# Editing a nanobody against a BrnT family toxin

The starting design is a 121-residue nanobody that rests all three binding loops against a BrnT family toxin from Pseudomonadota. Every structure and outcome here is a computed prediction, and none comes from an experiment.

Target sequence: MTFDEAITVFYDDHAILIADPDHSFYEERFLLLGRSERSNILVVVHCERDNNLRIISARKATKQETIQYGRQQ

Starting design: QVQLQESGGGLVQAGGSLRLSCAASGTFSFFISMGWYRQAPGKEREFVAAITYGGSTDYADSVKGRFTISRDNAKNTVYLQMNSLKPEDTAVYYCAVSRLRGLRGGEADYWGQGTQVTVSS

The two are predicted to dock like this:
């Protein structure tokens, strides 16, 4: 999974943004569950750095996460 | 694809207040940064204020302490509360949004059509 594909999830009109509560006060992380340009459903972990988006990691969604994404349509 | 709808501009006396709003509609609206630029006649467009999805704010020196930016992430809407307005604040105010980057560098993915703010003496 490349970060170039992961970035395209941020253009998905139906993506679901979830805060990540396990992080420190000074570095909030968010999970974006959405569809890439290659039609993969991905979970993209990201944060803000210097007012820019910073992708930390990306993975394919689990079956349950894919179902959750579909219900939001 | 993304449409920006600005509102709240108008004519106001010096010392008065206005509140600008800009809503992004039509498409998914995750923008790391939302904000405002302005352009007075015969001048270059200049940065006014920006706010990130996480709430970090950035203001031009000329508006600090008088303008407050906020956003409602659920409505994908950014607001600019403008207090203690001066005639030099007269300009067309443009909403700007960026999916991946901050706005201070003059780059934005989408721009609004602008709303006129006129501050009379």
């Amino acid at each position: 999974m490349t970060f170039d594909e992961a970035i395209t999830v941020f253009y998905d009109d139906h993506a679901i943004l979830i805060a990540d509560p396990d992080h420190s006060f000074y570095e909030e992380r968010f999970l974006l569950l959405g569809r890439s340009e290659r039609s993969n459903i991905l979970v993209v972990v990201h944060c803000e750095r210097d007012n820019n988006l910073r992708i930390i990691s990306a993975r394919k969604a689990t079956k349950q996460e894919t179902i959750q994404y579909g219900r939001q349509q | 694809q993304v449409q920006l709808q600005e509102s709240g501009g108008g004519l106001v006396q010096a010392g008065g207040s206005l509140r600008l709003s800009c809503a992004a509609s039509g498409t998914f609206s995750f923008f790391i940064s939302m904000g405002w630029y302005r352009q007075a006649p015969g001048k270059e467009r200049e940065f006014v204020a920006a706010i990130t999805y996480g709430g970090s704010t950035d203001y031009a020196d000329s508006v600090k302490g008088r303008f407050t930016i906020s956003r409602d992430n659920a409505k994908n809407t950014v607001y600019l509360q403008m207090n203690s307005l001066k005639p030099e604040d007269t300009a067309v105010y443009y909403c700007a949004v960026s999916r991946l980057r901050g706005l201070r560098g003059g780059e934005a993915d989408y721009w609004g059509q602008g709303t006129q703010v006129t501050v009379s003496s």

Residues are numbered sequentially along each chain, without an antibody numbering scheme. In CDR1, Thr27 and Phe28 lie against target Asp13, Phe30 meets target Phe10 and Leu17, and Ile32 touches target Glu48 and Leu53. CDR2 hydrogen-bonds to Glu48 and sets Tyr53 against target Leu17 and Phe30. CDR3 spans the target's helical residues Ile7, Phe10 and Tyr11 and the stretch from Asn51 to Leu53.

## Round 1: F28P/G55D

F28P/G55D lowers predicted affinity. Binder Phe28 originally rests on target Asp13 and Ala15, while Gly55 grazes target Glu48. The variant cannot be placed reliably. Proline may distort CDR1, and aspartate may repel Glu48.

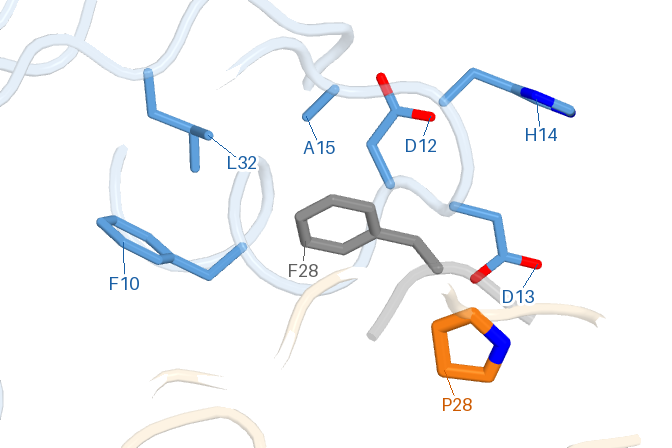
F28P near target Asp13 and Ala15, with the old side chain gray, the new one orange and target residues blue. Here and below, any dashes link polar atoms that lie close in one sampled model; the discussion ignores those that don't recur across predictions.

## Round 2: T52S/Y53W

With T52S/Y53W, predicted affinity is lower. Binder Thr52 hydrogen-bonds to target Glu48 and touches Asn51, while Tyr53 covers target Leu17 and Phe30. No clear binding arrangement emerges for the variant, so threonine's lost methyl group and tryptophan's bulk are both possible causes.

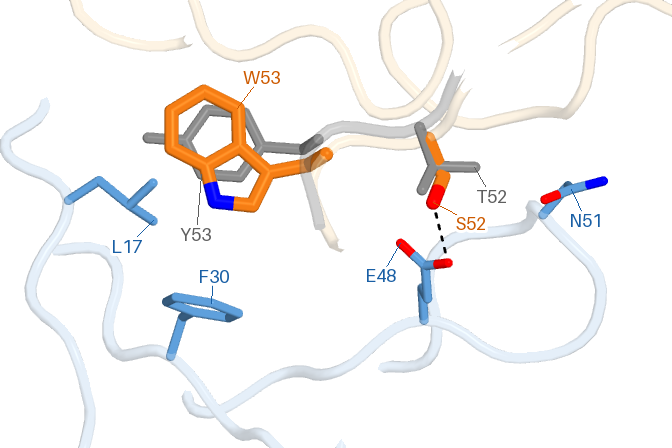
T52S/Y53W with target Leu17, Phe30, Glu48 and Asn51.

## Round 3: I32K/R99N

Predicted affinity falls with I32K/R99N. Binder Ile32 touches target Glu48 and Leu53, and Arg99 lies against target Tyr11 while hydrogen-bonding to the Phe10 backbone. The variant's position is uncertain. Lysine's charge may be unwelcome beside Leu53, or asparagine too short to reach Phe10.

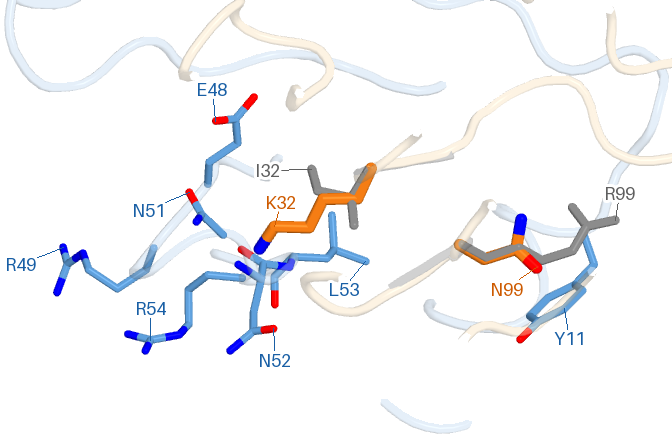
I32K/R99N laid onto the earlier design's pose, near target Tyr11, Glu48 and Leu53.

## Round 4: G102F/L103F

G102F/L103F gives lower predicted affinity. The backbone of binder Gly102 hydrogen-bonds to target Asn51 and Asn52, whereas binder Leu103 has no consistent contact. The variant finds no dependable fit, perhaps because that close backbone approach needs glycine's small size and flexibility.

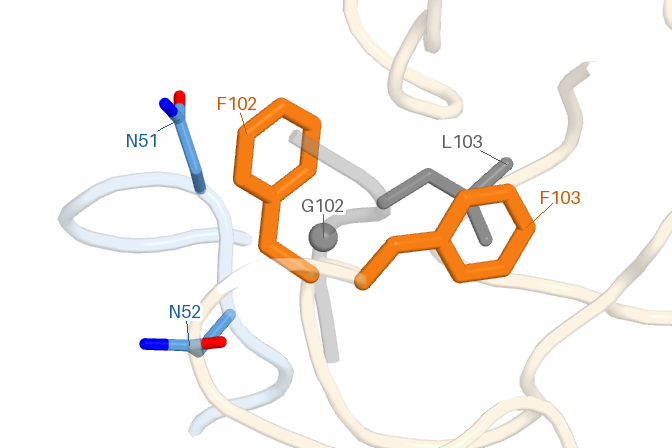
G102F/L103F beside target Asn51 and Asn52.

## Round 5: T52R

T52R alone lowers predicted affinity. Binder Thr52 fits against target Glu48 and Asn51, and arginine might seem a natural partner for the glutamate. Yet the modelled complex becomes uncertain, suggesting that this site has room only for a short side chain.

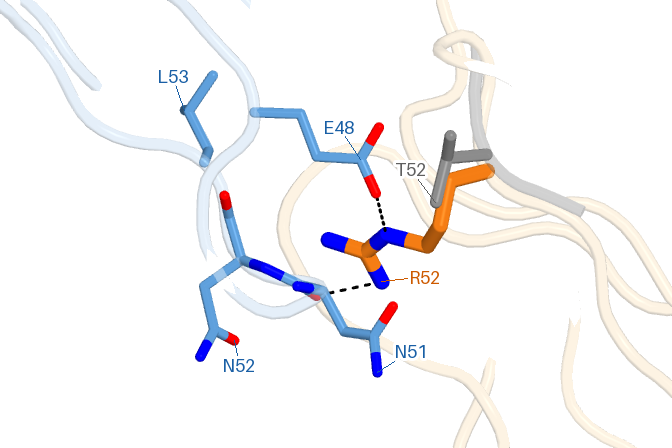
T52R with target Glu48, Asn51, Asn52 and Leu53.

## Round 6: F30Y/T52S

F30Y/T52S leaves predicted affinity about unchanged, and neither edit is kept. Binder Tyr30 retains target Phe10 and Leu17, adds Leu32 and His46, and hydrogen-bonds to the histidine. Ser52 preserves threonine's contacts. Elsewhere, binder Ile32 gains target Asn52, but Gly54 loses its backbone hydrogen bond to target Glu48. Gains and losses may cancel.

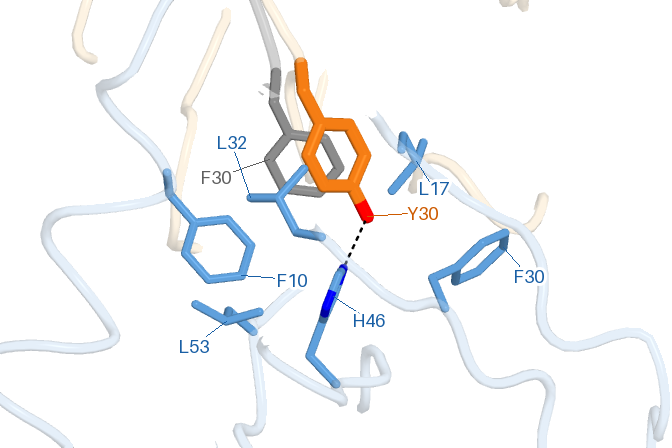
F30Y among target Phe10, Leu17, Leu32 and His46.

## Round 7: F30L/G102L

Predicted affinity is lower for F30L/G102L. The edits remove the aromatic ring facing target Phe10 and Leu17 and add bulk where the binder's backbone meets target Asn51 and Asn52. Either could hurt, and the variant's placement is too doubtful to show how.

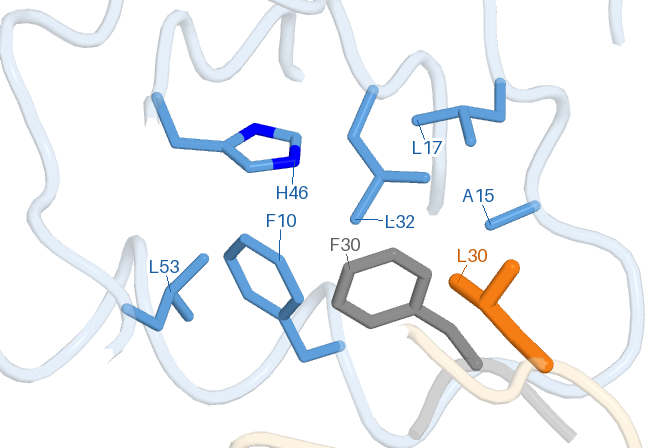
F30L near target Phe10, Leu17, Leu32 and His46.

## Round 8: T52P/R99T

T52P/R99T reduces predicted affinity, and the complex is poorly defined. Proline has no hydroxyl to replace binder Thr52's hydrogen bond to target Glu48. Threonine at binder position 99 probably lacks arginine's reach toward target Phe10 and Tyr11.

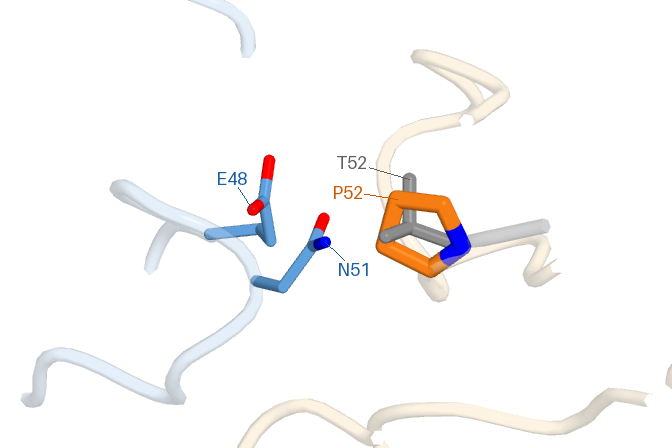
T52P beside target Glu48 and Asn51.

## Round 9: T52V/R101G

Lower predicted affinity follows T52V/R101G. Valine matches the shape of binder Thr52 but cannot make its side-chain hydrogen bond to target Glu48. Binder Arg101 only brushes target Asn51 and Asn52, though glycine could loosen CDR3. Without a reliable structure, both explanations remain tentative.

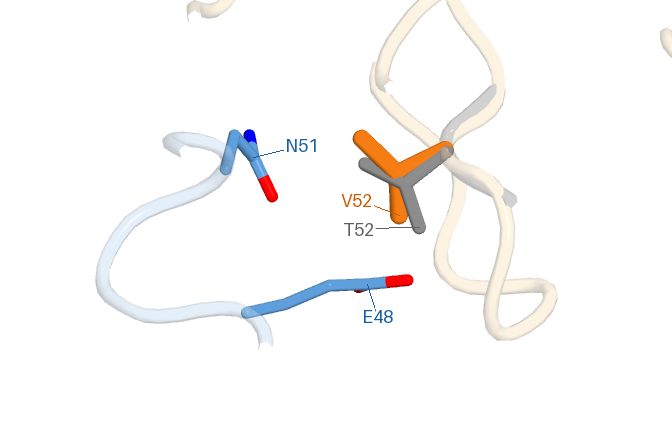
T52V laid onto the earlier design's pose, beside target Glu48 and Asn51.

## Round 10: F30M

F30M lowers predicted affinity, so the starting sequence remains the working design. Binder Phe30 sits against target Phe10 and Leu17, while the methionine variant has no settled position. Both residues are hydrophobic, which suggests that the flat, rigid ring matters too.

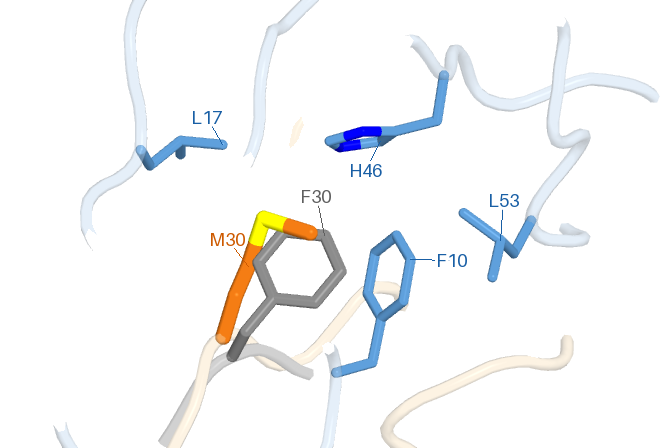
F30M with target Phe10, Leu17, His46 and Leu53.

## Round 11: T27A/R99K

T27A/R99K raises predicted affinity and becomes the working design. Binder Ala27 still touches target Asp13. Lys99, long and positive like arginine, keeps the hydrogen bond to the target's Phe10 backbone and the contact with Tyr11. Binder Phe28 loses target Ala15. These contacts do not explain the gain.

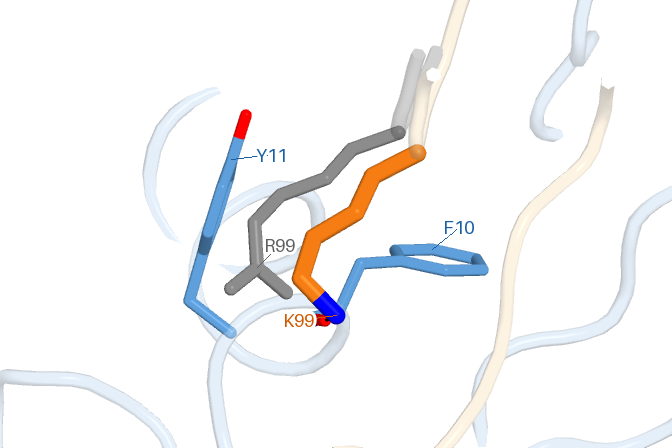
R99K beside target Phe10 and Tyr11.

## Round 12: G26R/A27T/F30Y

Predicted affinity is higher with G26R/A27T/F30Y, and all three edits carry forward. Binder Arg26 has no persistent contact here, and the restored Thr27 only skims target Asp13. Tyr30 keeps target Phe10, Leu17 and His46, trades Leu53 for Leu32, and adds a hydrogen bond to His46. Its hydroxyl plausibly suits this polar residue in a hydrophobic patch, but the round does not isolate its contribution.

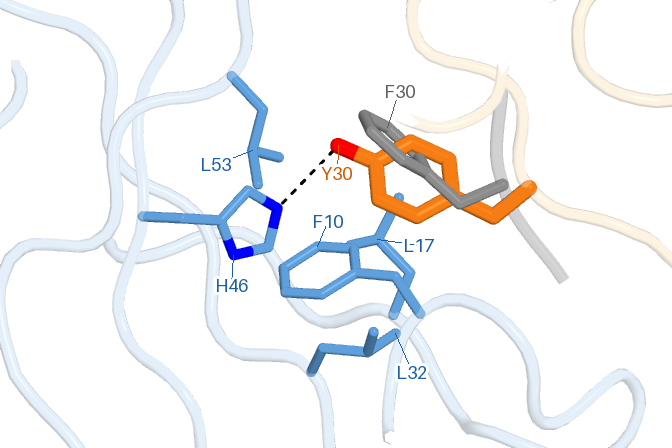
F30Y with target Phe10, Leu17, Leu32, His46 and Leu53.

## Round 13: S29G/Y30I/L100S

Predicted affinity drops sharply with S29G/Y30I/L100S. In the working design, Ser29 hydrogen-bonds to target Asp13, Tyr30 fills the patch around target His46, and Leu100 touches target Phe10 and Tyr11 while pairing backbones with Leu53. The variant cannot be positioned with confidence, possibly because two loops lose hydrophobic packing at once.

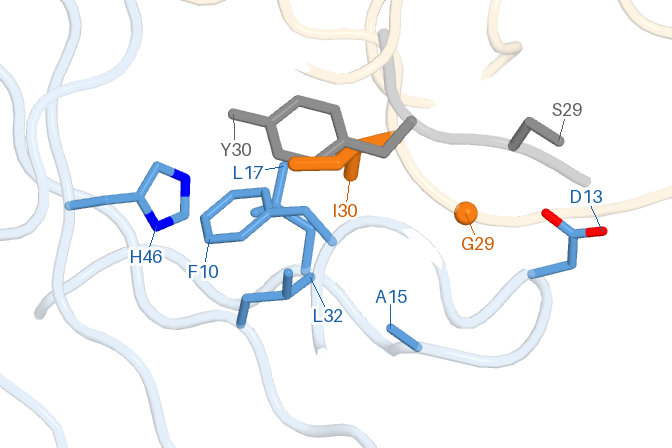
S29G/Y30I near target Phe10, Asp13, Leu17 and His46.

## Round 14: T52S/Y53W

On the current working design, T52S/Y53W makes predicted affinity much lower. Binder Ser52 still hydrogen-bonds to target Glu48 but loses threonine's packing against Glu48 and Asn51. Trp53 reaches only the same target Leu17 and Phe30 as tyrosine, and binder Ser56 loses its hydrogen bond to Asn51. CDR2 appears to sit less snugly, though either edit could be responsible.

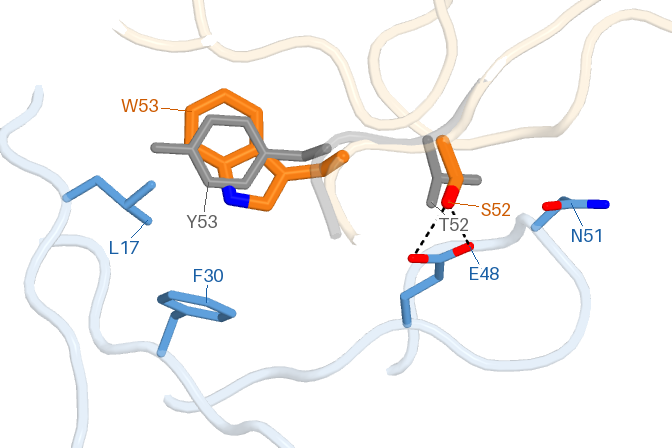
T52S/Y53W beside target Leu17, Phe30, Glu48 and Asn51.

## Round 15: G54R

G54R gives higher predicted affinity and is kept. Binder Gly54 offers only a backbone hydrogen bond to target Glu48. Arginine preserves it, lies against target Glu28, Phe30 and Glu48, and forms a salt bridge with Glu28. A long, positive side chain seems well matched to this acidic area. Binder Ile32 also gains contact with target Leu53, and binder Asp109 with target Tyr11.

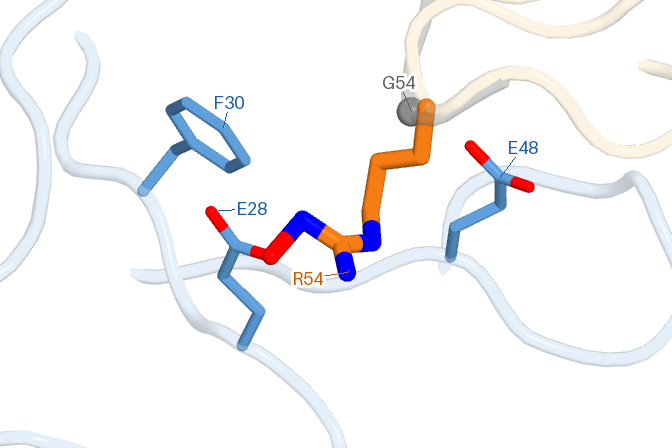
G54R with target Glu28, Phe30 and Glu48.

## Round 16: Y30H

With Y30H, predicted affinity is lower. Binder His30 touches only target Leu17, giving up Phe10, Leu32 and His46, hydrogen bond included. The smaller, more polar ring probably fills the patch poorly. Binder Arg26 loses a salt bridge it now makes with target Asp13, and binder Arg54 loses packing against target Glu28. New contacts from binder Ile32 to target Asn52 and from the Tyr53 backbone to target Glu48 apparently do not compensate.

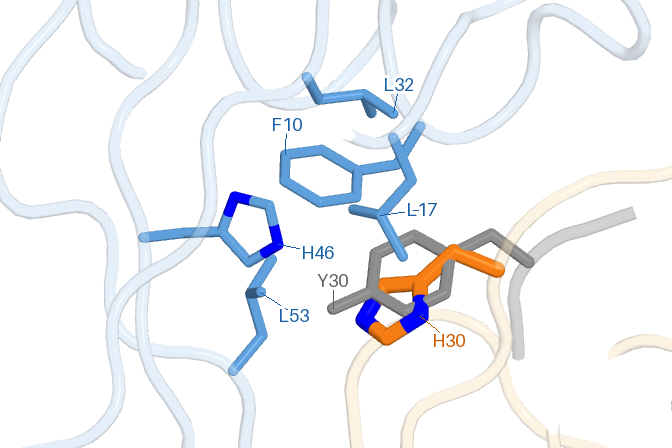
Y30H among target Phe10, Leu17, Leu32 and His46.

## Round 17: D109Y

D109Y leaves predicted affinity far lower. Binder Asp109 both touches and hydrogen-bonds to target Tyr11, and tyrosine keeps only the packing. Binder Arg26 also loses its packing and salt bridge with target Asp13, and Tyr30 loses target Leu32. The bulky ring may therefore shift the binder enough to disturb CDR1.

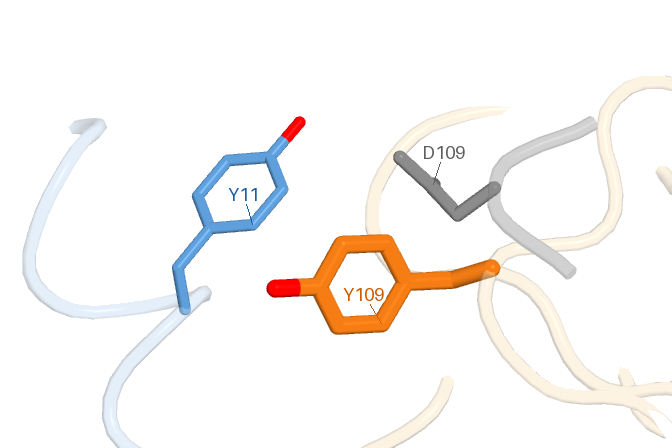
D109Y beside target Tyr11.

## The final design: G26R/F30Y/G54R/R99K

The best design is the one from round 15. Its predicted affinity is far higher than the starting design's, and its interface is modelled with moderate confidence.

Final design: QVQLQESGGGLVQAGGSLRLSCAASRTFSYFISMGWYRQAPGKEREFVAAITYRGSTDYADSVKGRFTISRDNAKNTVYLQMNSLKPEDTAVYYCAVSKLRGLRGGEADYWGQGTQVTVSS

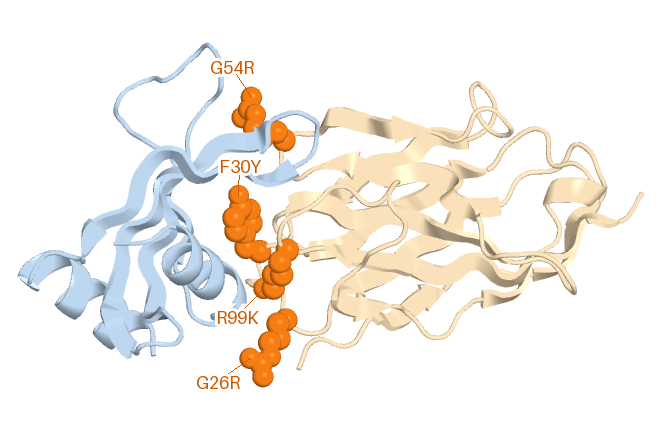
The whole final complex, with the target pale blue, the binder pale orange and the G26R/F30Y/G54R/R99K side chains as orange spheres.

## What this target wants from a binder

In CDR1, the predictions favor a six-membered aromatic ring at position 30 against target Phe10 and Leu17, with tyrosine also hydrogen-bonding to His46. Methionine and histidine each lower predicted affinity as single edits. Ile32 supplies packing against target Glu48 and Leu53. Arg26 pairs with target Asp13 in the final model, although its separate value is untested.

In CDR2, they favor Thr52 as a compact hydrogen-bond donor to target Glu48, Tyr53 over target Leu17 and Phe30, and arginine at 54 reaching target Glu28. Ser56 adds a hydrogen bond to target Asn51. Placement of positive charge matters, since arginine helps at binder position 54 and hurts at 52. The T52S/Y53W pair is disfavored in both designs that receive it.

In CDR3, they favor a long, positive residue at 99, where lysine ends up meeting target Phe10, Tyr11 and Asp13, and aspartate over tyrosine at 109 to hydrogen-bond with Tyr11. Leu100 covers target Ile7 and Phe10, and the backbones of Leu100 and Gly102 pair with target Leu53 and Asn51. Short side chains at 99, a polar one at 100 and bulk at 102 look worth avoiding, though each is tested only alongside other edits.